# Editing a minibinder against a DUF327 helical surface

A protein surface that mixes greasy and charged side chains poses a chemical problem: a binder must cover the nonpolar patches without stranding nearby charges away from water. The site here was such a surface, on the helices of a DUF327 domain-containing protein from Bacillota, and the binder was a 75-residue minibinder.

Target sequence: MERVRLITGLTRIATTGHGERATPATRVPFREQLARSHAMQFNERIDRALQEIDELGRRLTESLSQHDLQLYREAIGRLFRDLTHHMMEVRQNLEWDSYAWEQRTMVTIQRVDQRLEELARMVLEQEQDRLAILAAVDEIRGLLLDVRM

Starting binder: MSKEKIIKKIEEVIEDLPPKPRESLKKYKETIEESDDFVLILLFVKVSIYSILFPNNPKHNELIKLIEEYFKENQ

Predicted complex (target, then binder):
């Protein structure tokens, strides 16, 4: 049993109040707390997808193979599917202020798709340019960092 | 729902677009019947951007809605 100690006998405040003061989530409206939780869960899923894409991108830059290009594109496609489903979900619920994220994500998808087409052409060329392929994969990685909420 | 409704709506949207967006959408129309969901995702994003750029044309939102219905039915 933890008792309040009276001489500075307010240490009970330190054992319970400080704990609650250290968690600032109790100071935001419930709707904002819920939106934060959903965004954090979404970002965790996105981070896992980005890790997979990064690994496949490194493989592609080493192998320069059509097979690894296909795996790389497929992983990005899965990420794009998750992004569009999330956009549809946030539009339907109207629970979050997601406008900036939606606009940023739509632009990012379009830019990544354009760069993927260029990357695919470079991988299919008879004389492959390894440095250009590496640069394209690196640019796609940088673009994809913008899709986090 | 079949992709045929989406293709028909693309044809309606194309009629109202400037030359460059029109040609971009024609490429999607030509590939969509044999495509996987990836092409539909790219189309959804592109038409969403067009709905922002051309807000007075309701056909963009109509196409967006058809694509959304397709994804719901094929989850």
């Amino acid at each position: 049993m933890e008792r309040v100690r009276l001489i500075t006998g307010l240490t009970r405040i330190a054992t319970t109040g400080h704990g609650e003061r250290a968690t600032p989530a109790t100071r935001v409206p419930f709707r904002e707390q819920l939106a934060r939780s959903h965004a954090m869960q979404f970002n965790e899923r996105i981070d896992r997808a980005l890790q997979e894409i990064d690994e496949l991108g490194r493989r592609l830059t080493e192998s320069l193979s059509q097979h690894d290009l296909q795996l790389y594109r497929e992983a990005i496609g899965r990420l794009f599917r998750d992004l569009t489903h999330h956009m549809m979900e946030v539009r339907q619920n109207l629970e979050w202020d997601s406008y900036a994220w939606e606009q940023r994500t739509m632009v990012t998808i379009q830019r990544v798709d354009q760069r993927l087409e260029e990357l695919a052409r470079m991988v299919l060329e008879q004389e492959q340019d390894r440095l250009a392929i590496l640069a394209a994969v690196d640019e796609i990685r940088g673009l994809l960092l913008d899709v986090r909420m | 729902m079949s992709k045929e409704k989406i293709i028909k709506k693309i044809e309606e949207v194309i009629e109202d677009l400037p030359p460059k967006p029109r040609e971009s959408l024609k490429k999607y129309k030509e590939t969509i019947e044999e495509s996987d969901d990836f092409v539909l995702i790219l189309l959804f994003v592109k038409v969403s951007i067009y709905s922002i750029l051309f807000p007075n044309n309701p056909k963009h939102n109509e196409l967006i809605k058809l694509i959304e219905e397709y994804f719901k039915e094929n989850q």

All structures and outcomes were computed predictions of the interface, with nothing measured. Each candidate was made from, and compared with, the best design so far, called the incumbent. Residues belong to the binder unless assigned to the target.

## F44→R, I52→L and K72→L

On helix 3, F44 lay against target T84 and M88, and I52 grazed target M106. On helix 4, K72 brushed target Q92. Against the target, this candidate was predicted to perform worse than the starting design, which remained the incumbent. No reliable pose emerged. Putting a charge on a nonpolar patch may have hurt, but the edits could not be separated.

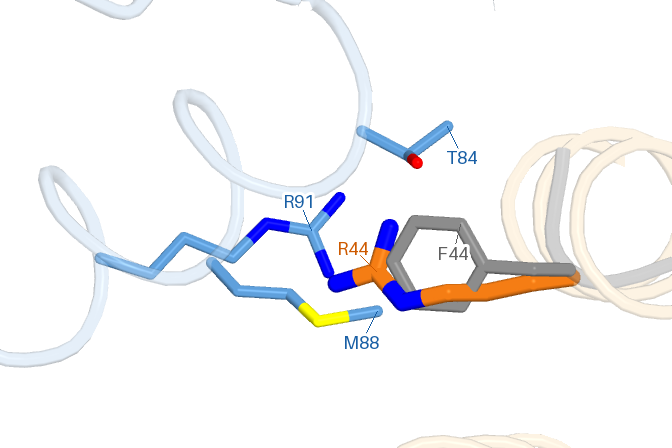
F44→R overlaid on the earlier pose near target T84, M88 and R91, with the old side chain gray, the new one orange and target residues blue. Each close-up shows one of several predicted models, with close polar atoms joined by dashes; the text goes by what most predictions agree on, which may be fewer bonds.

## F44→I, V45→I and F71→I

F44 and helix 4's F71 both leaned on target M88, while V45 on helix 3 met target M106 and I109. Together, the edits weakened the predicted interaction. The binder's placement was uncertain; perhaps branched isoleucines could not reproduce the packing of flat rings.

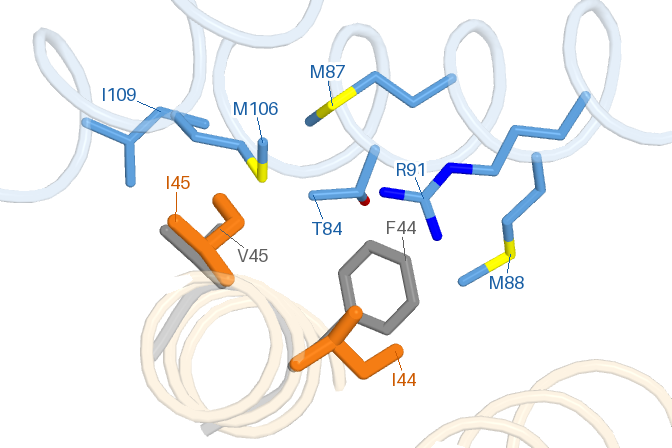
V45→I and F44→I overlaid on the earlier pose near target T84, M88, M106 and I109.

## F38→M, I41→L, L42→N and I52→L

Along helix 3, F38, I41 and L42 all touched target F80, and I52 skimmed target M106. The binder bearing these edits underperformed the incumbent in the prediction. It had no dependable pose, though losing a ring and adding a polar amide beside target F80 were plausible costs.

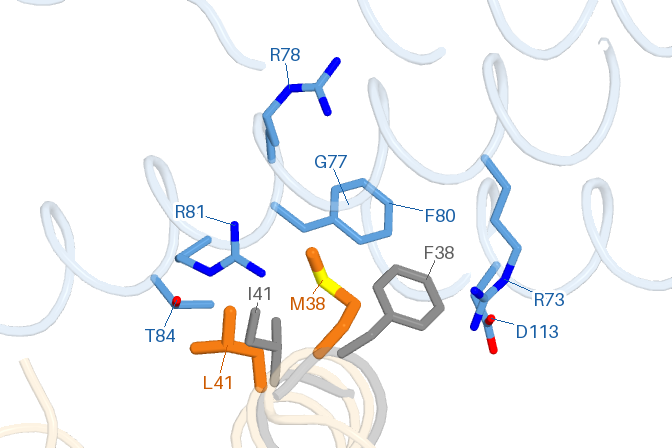
F38→M and I41→L overlaid on the earlier pose near target G77, F80, R81 and T84.

## K46→Q, I52→K, E68→N and F71→L

K46 and I52, on helix 3, only grazed target Q110 and M106 respectively; E68 and F71, on helix 4, rested on target M88. This candidate stood out as probably far tighter in the prediction, and became the incumbent.

The binder shifted. K52 formed a salt bridge with target E102, N68 hydrogen-bonded to target H85, and L71 met target R81 through packing and a backbone hydrogen bond. Q46 made no lasting contact. The unedited D36 and D37 gained salt bridges to target R73 and R81 respectively. Better charge pairing likely helped, although no single edit could take the credit.

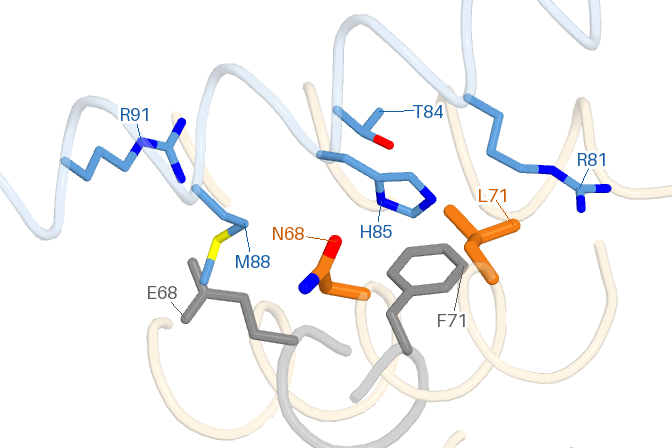
E68→N and F71→L near target R81, H85 and M88.

## I41→A, N61→D and I64→L

I41 packed against target F80 and T84. On helix 4, N61 had no regular partner and I64 touched target M88. Predicted binding improved, and these edits were carried forward in a new incumbent.

A41 still touched target F80, D61 paired with target R91, and L64 made only light contact. S48 lost its hydrogen bond to target R91, but D37 and F38 gained packing. The added salt bridge may have helped, as may the room freed by alanine.

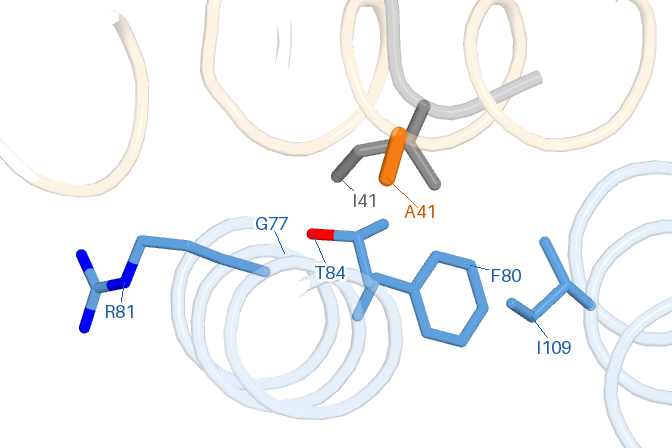
I41→A near target F80, T84 and I109.

## F38→Y, F44→L and K65→E

F38 sat among target R73, I76, G77, F80, D113 and L116. F44 covered target T84, M87 and M88, which K65 on helix 4 also grazed at M88. This candidate's modelled hold was much weaker. Y38 hydrogen-bonded to target D113 but left target I76, L44 left both methionines, and E65 found no partner. The shifted pose also broke D37's salt bridge, so one new hydrogen bond apparently did not cover the losses.

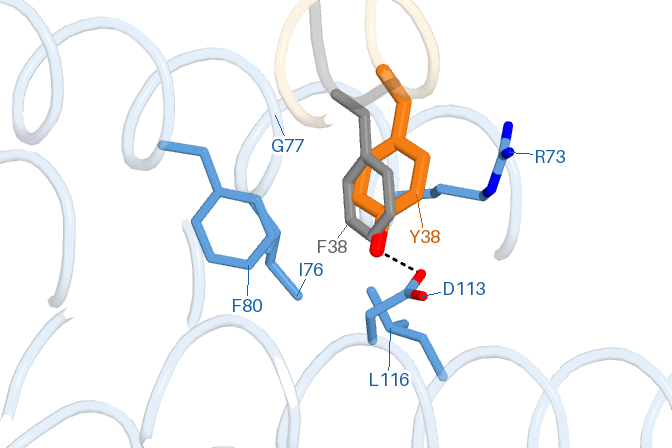
F38→Y near target I76, F80, D113 and L116.

## A41→V, F44→L and K65→R

A41 touched target F80, F44 spanned target T84, M87 and M88, and K65 was marginal. The candidate was predicted to perform far worse than the incumbent. V41 added target R81, L44 kept only target T84, and R65 was unengaged. The binder moved and D37's salt bridge broke again, suggesting that this arrangement needed a ring at 44, a small residue at 41, or both.

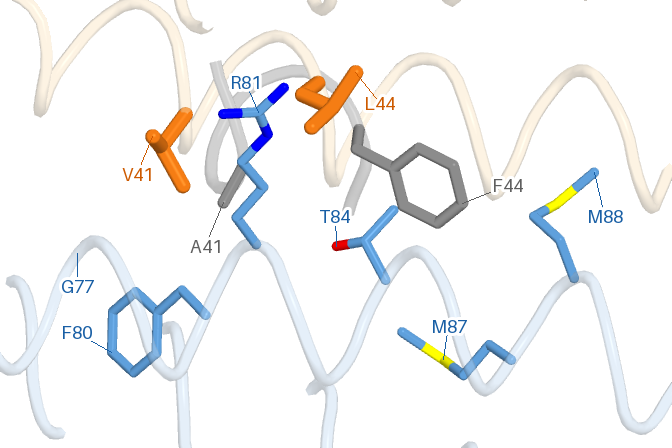
A41→V and F44→L near target F80, R81, T84 and M88.

## F38→L, V45→F, L71→M and N74→K

F38 nestled beside target F80, and V45 met target M106, I109 and Q110. On helix 4, L71 and, more lightly, N74 touched target R81. These edits greatly weakened the computed interaction. With no trustworthy pose, a gap at 38 or crowding at 45 remained conjecture.

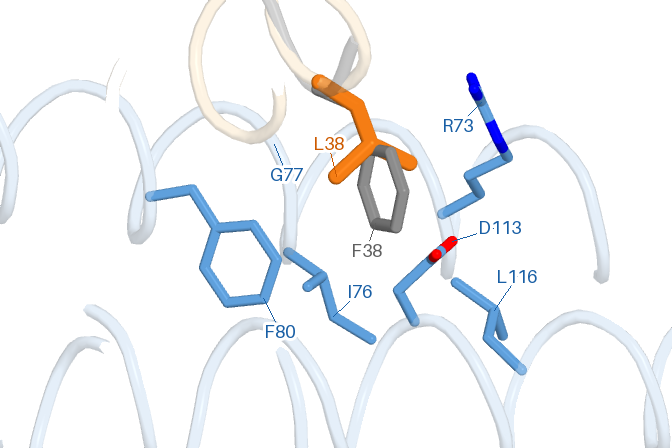
F38→L overlaid on the earlier pose near target I76, F80 and L116.

## D37→Y, L64→H and N68→Q

D37, on helix 3, paired with target R81, L64 brushed target M88 and R91, and N68 hydrogen-bonded to target H85. The resulting binder was predicted to underperform the incumbent by a wide margin. Its placement was unresolved, but tyrosine could not have supplied the charge for the salt bridge.

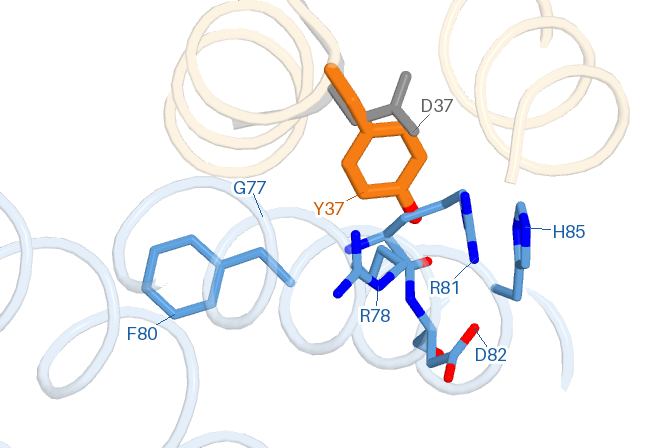
D37→Y overlaid on the earlier pose near target R81 and D82.

## D36→L, K52→S and K65→E

D36, in the loop before helix 3, paired with target R73, and K52 with target E102; K65 skimmed target M88. The prediction marked this candidate as probably much looser. None of the new residues held a contact, and the shifted pose also separated D61 from target R91. Losing these charge pairs was the likely cost.

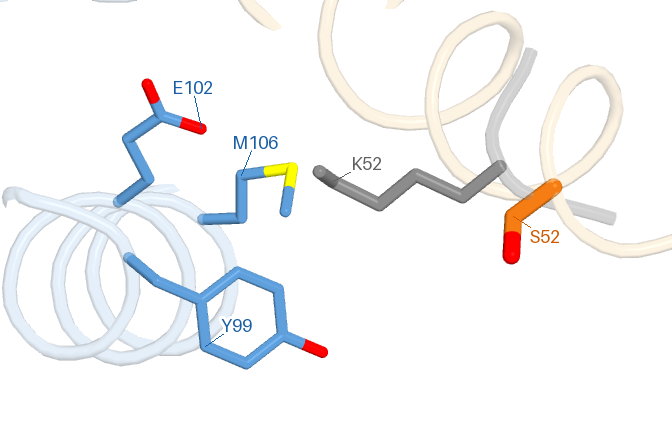
K52→S near target Y99, E102 and M106.

## F44→Y, K52→M and N68→D

F44 lay over target T84, M87 and M88, K52 reached target E102 and M106, and N68 bonded to target H85. Predicted binding deteriorated sharply. The binder adopted a different pose, with Y44 on target R81 and M88, M52 on target M87, M88 and R91, and D68 paired with target R81. The original partners may have been needed to keep the helices in register.

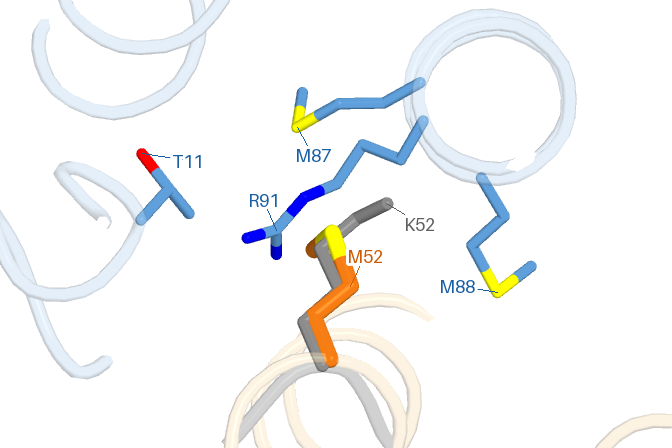
K52→M near target M87, M88 and R91, with the old binder overlaid on the new pose.

## F38→Y, K52→L, L64→M and L71→E

F38 contacted the patch around target I76 and F80, K52 paired with target E102, L64 grazed target M88, and L71 rested on target R81. The candidate's predicted hold was far weaker. In a shifted pose, Y38 again bonded to target D113 and left target I76, L52 moved to target I13 and R91, and M64 packed on target M88. E71 paired with target R81 while D37 let go, so that new salt bridge probably only replaced an old one.

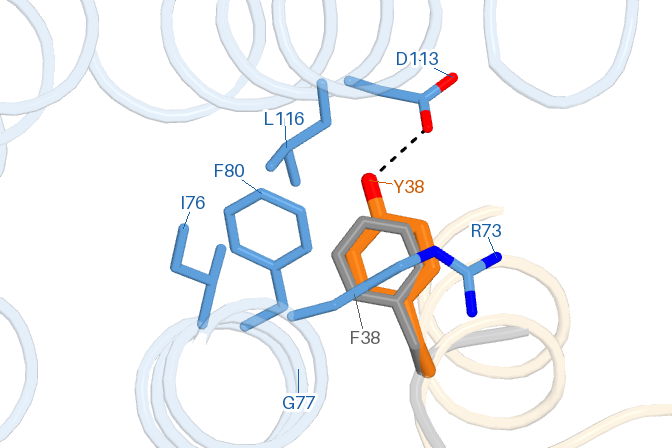
F38→Y near target I76, F80 and D113, with the old binder overlaid on the new pose.

## D36→E, F38→L and L71→I

D36 paired with target R73, F38 sat by target F80, and L71 touched target R81. This form was expected to perform much worse than the incumbent. No convincing pose was available to explain why, although the edits preserved charge and greasiness, which pointed toward shape.

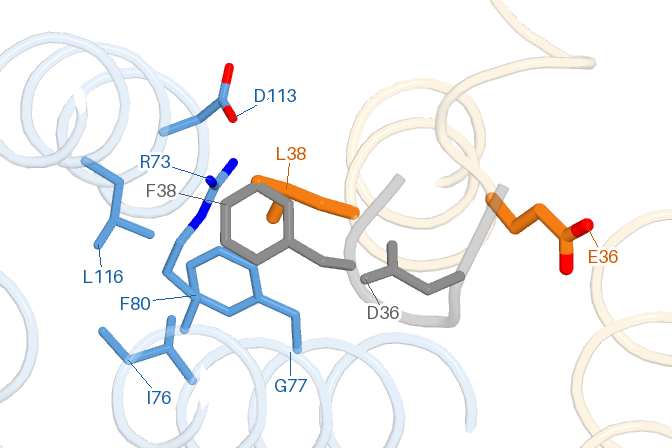
F38→L and D36→E near target R73, F80 and L116.

## D37→E, A41→V and L64→F

D37 paired with target R81, A41 touched target F80, and L64 skimmed target M88 and R91. The edits substantially weakened the modelled interaction. E37 kept the salt bridge, and V41 and F64 both gained packing, yet D61 lost target R91 and K52 slipped off target M106. Extra bulk may have disturbed contacts elsewhere.

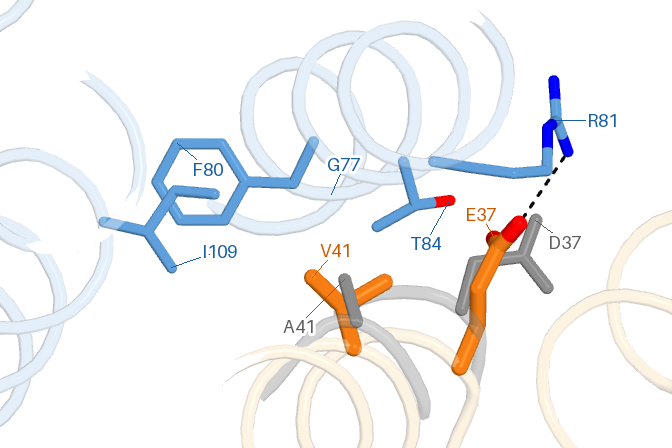
A41→V and D37→E near target F80, R81, T84 and I109.

## K9→M, V45→P, L53→K and N68→E

K9 on helix 1 and L53 on helix 3 had no consistent target partners; V45 met target M106, I109 and Q110, and N68 bonded to target H85. This binder fell far short of the incumbent in the prediction. Its pose was uncertain. Proline lacks a backbone NH and may have disrupted helix 3.

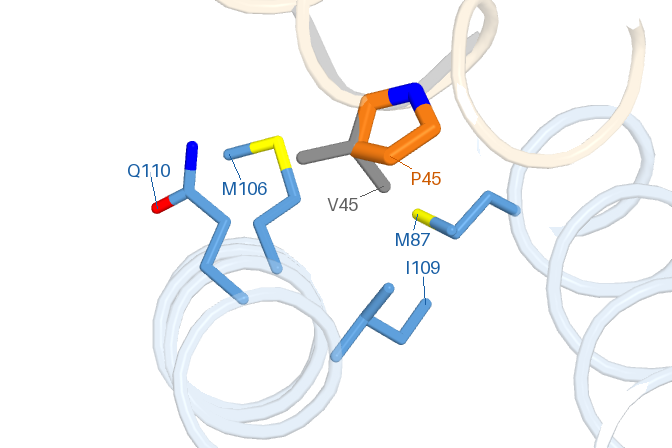
V45→P overlaid on the earlier pose near target M106, I109 and Q110.

## D36→N, L71→I and Q75→E

D36 paired with target R73, L71 leaned on target R81, and the terminal Q75 hydrogen-bonded to target D82 and H85. The model flagged this candidate as probably far looser. It gave no reliable placement, but N36 lacked the charge for a salt bridge, and E75 might have repelled target D82.

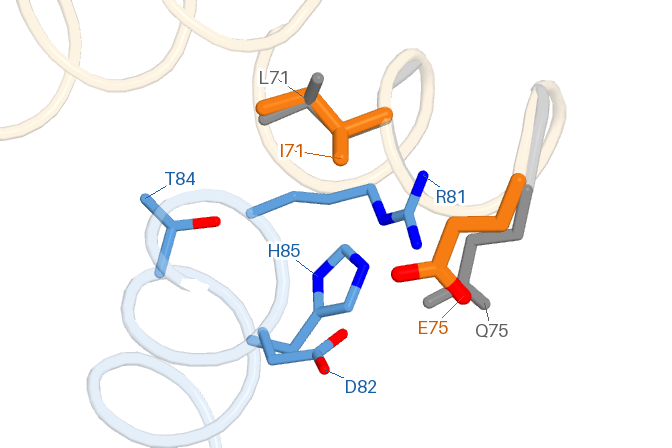
Q75→E and L71→I overlaid on the earlier pose near target R81, D82 and H85.

## F38→L, L42→I and I49→V

F38 made broad contact around target F80, L42 touched target D113, and I49, farther along helix 3, grazed target M106 and Q110. Computed binding deteriorated greatly. L38 retained only target F80, I42 added target I109, and V49 stayed peripheral. Leucine probably could not fill the space left by the ring.

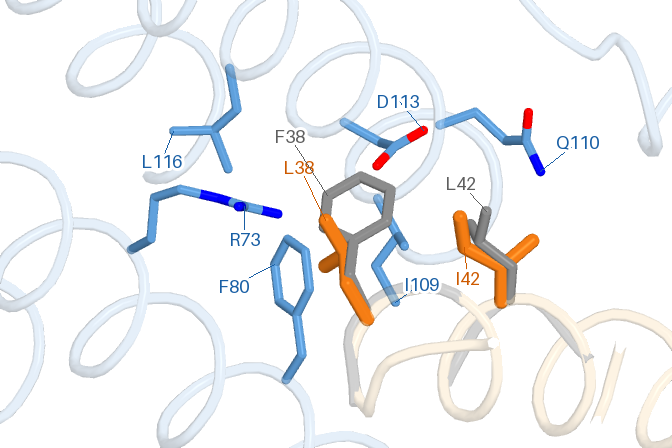
F38→L and L42→I near target F80, I109 and D113, with the old binder overlaid on the new pose.

## V45→T, I49→M, K52→L and K72→R

V45 met target M106, I109 and Q110, I49 grazed the same helix, K52 paired with target E102, and K72 rested on target H85. The candidate's predicted hold was weaker. T45 kept only target M106 and L52 gave up the salt bridge, while M49 and R72 preserved the old contacts. Reduced nonpolar packing and the missing charge pair were both plausible causes.

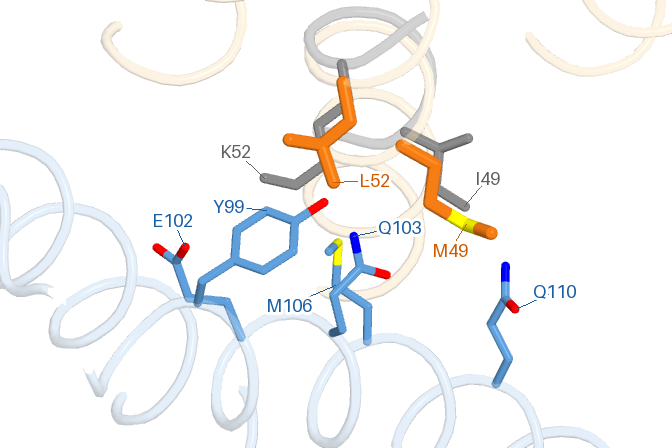
K52→L and I49→M near target E102, M106 and Q110.

## What this target wants from a binder

The best design carried I41→A, K46→Q, I52→K, N61→D, I64→L, E68→N and F71→L. It had a confidently modelled interface and was predicted to bind far better than the start.

Final binder: MSKEKIIKKIEEVIEDLPPKPRESLKKYKETIEESDDFVLALLFVQVSIYSKLFPNNPKHDELLKLINEYLKENQ

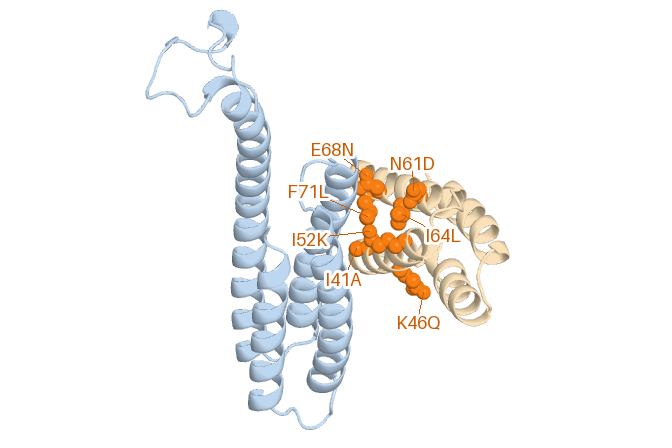
The whole final complex, with the target pale blue, the binder pale orange and side chains that differ from the start as orange spheres.

The predictions favored a closely fitted nonpolar center on helix 3: phenylalanine at 38 beside target I76, F80 and L116, phenylalanine at 44 over target M87 and M88, a small alanine at 41, and valine at 45 against target M106 and I109.

Around that center, they favored complementary charges: aspartates at 36, 37 and 61 for target R73, R81 and R91 respectively, and lysine at 52 for target E102. Neutral amides at 68 and 75 supplied hydrogen bonds to target H85, with leucine at 71 against target R81.

Edits always came in groups, so these preferences are inferences. The predictions argued against replacing either central phenylalanine, even with tyrosine or leucine, against enlarging 41 or altering 45, and against giving up established salt bridges for extra packing.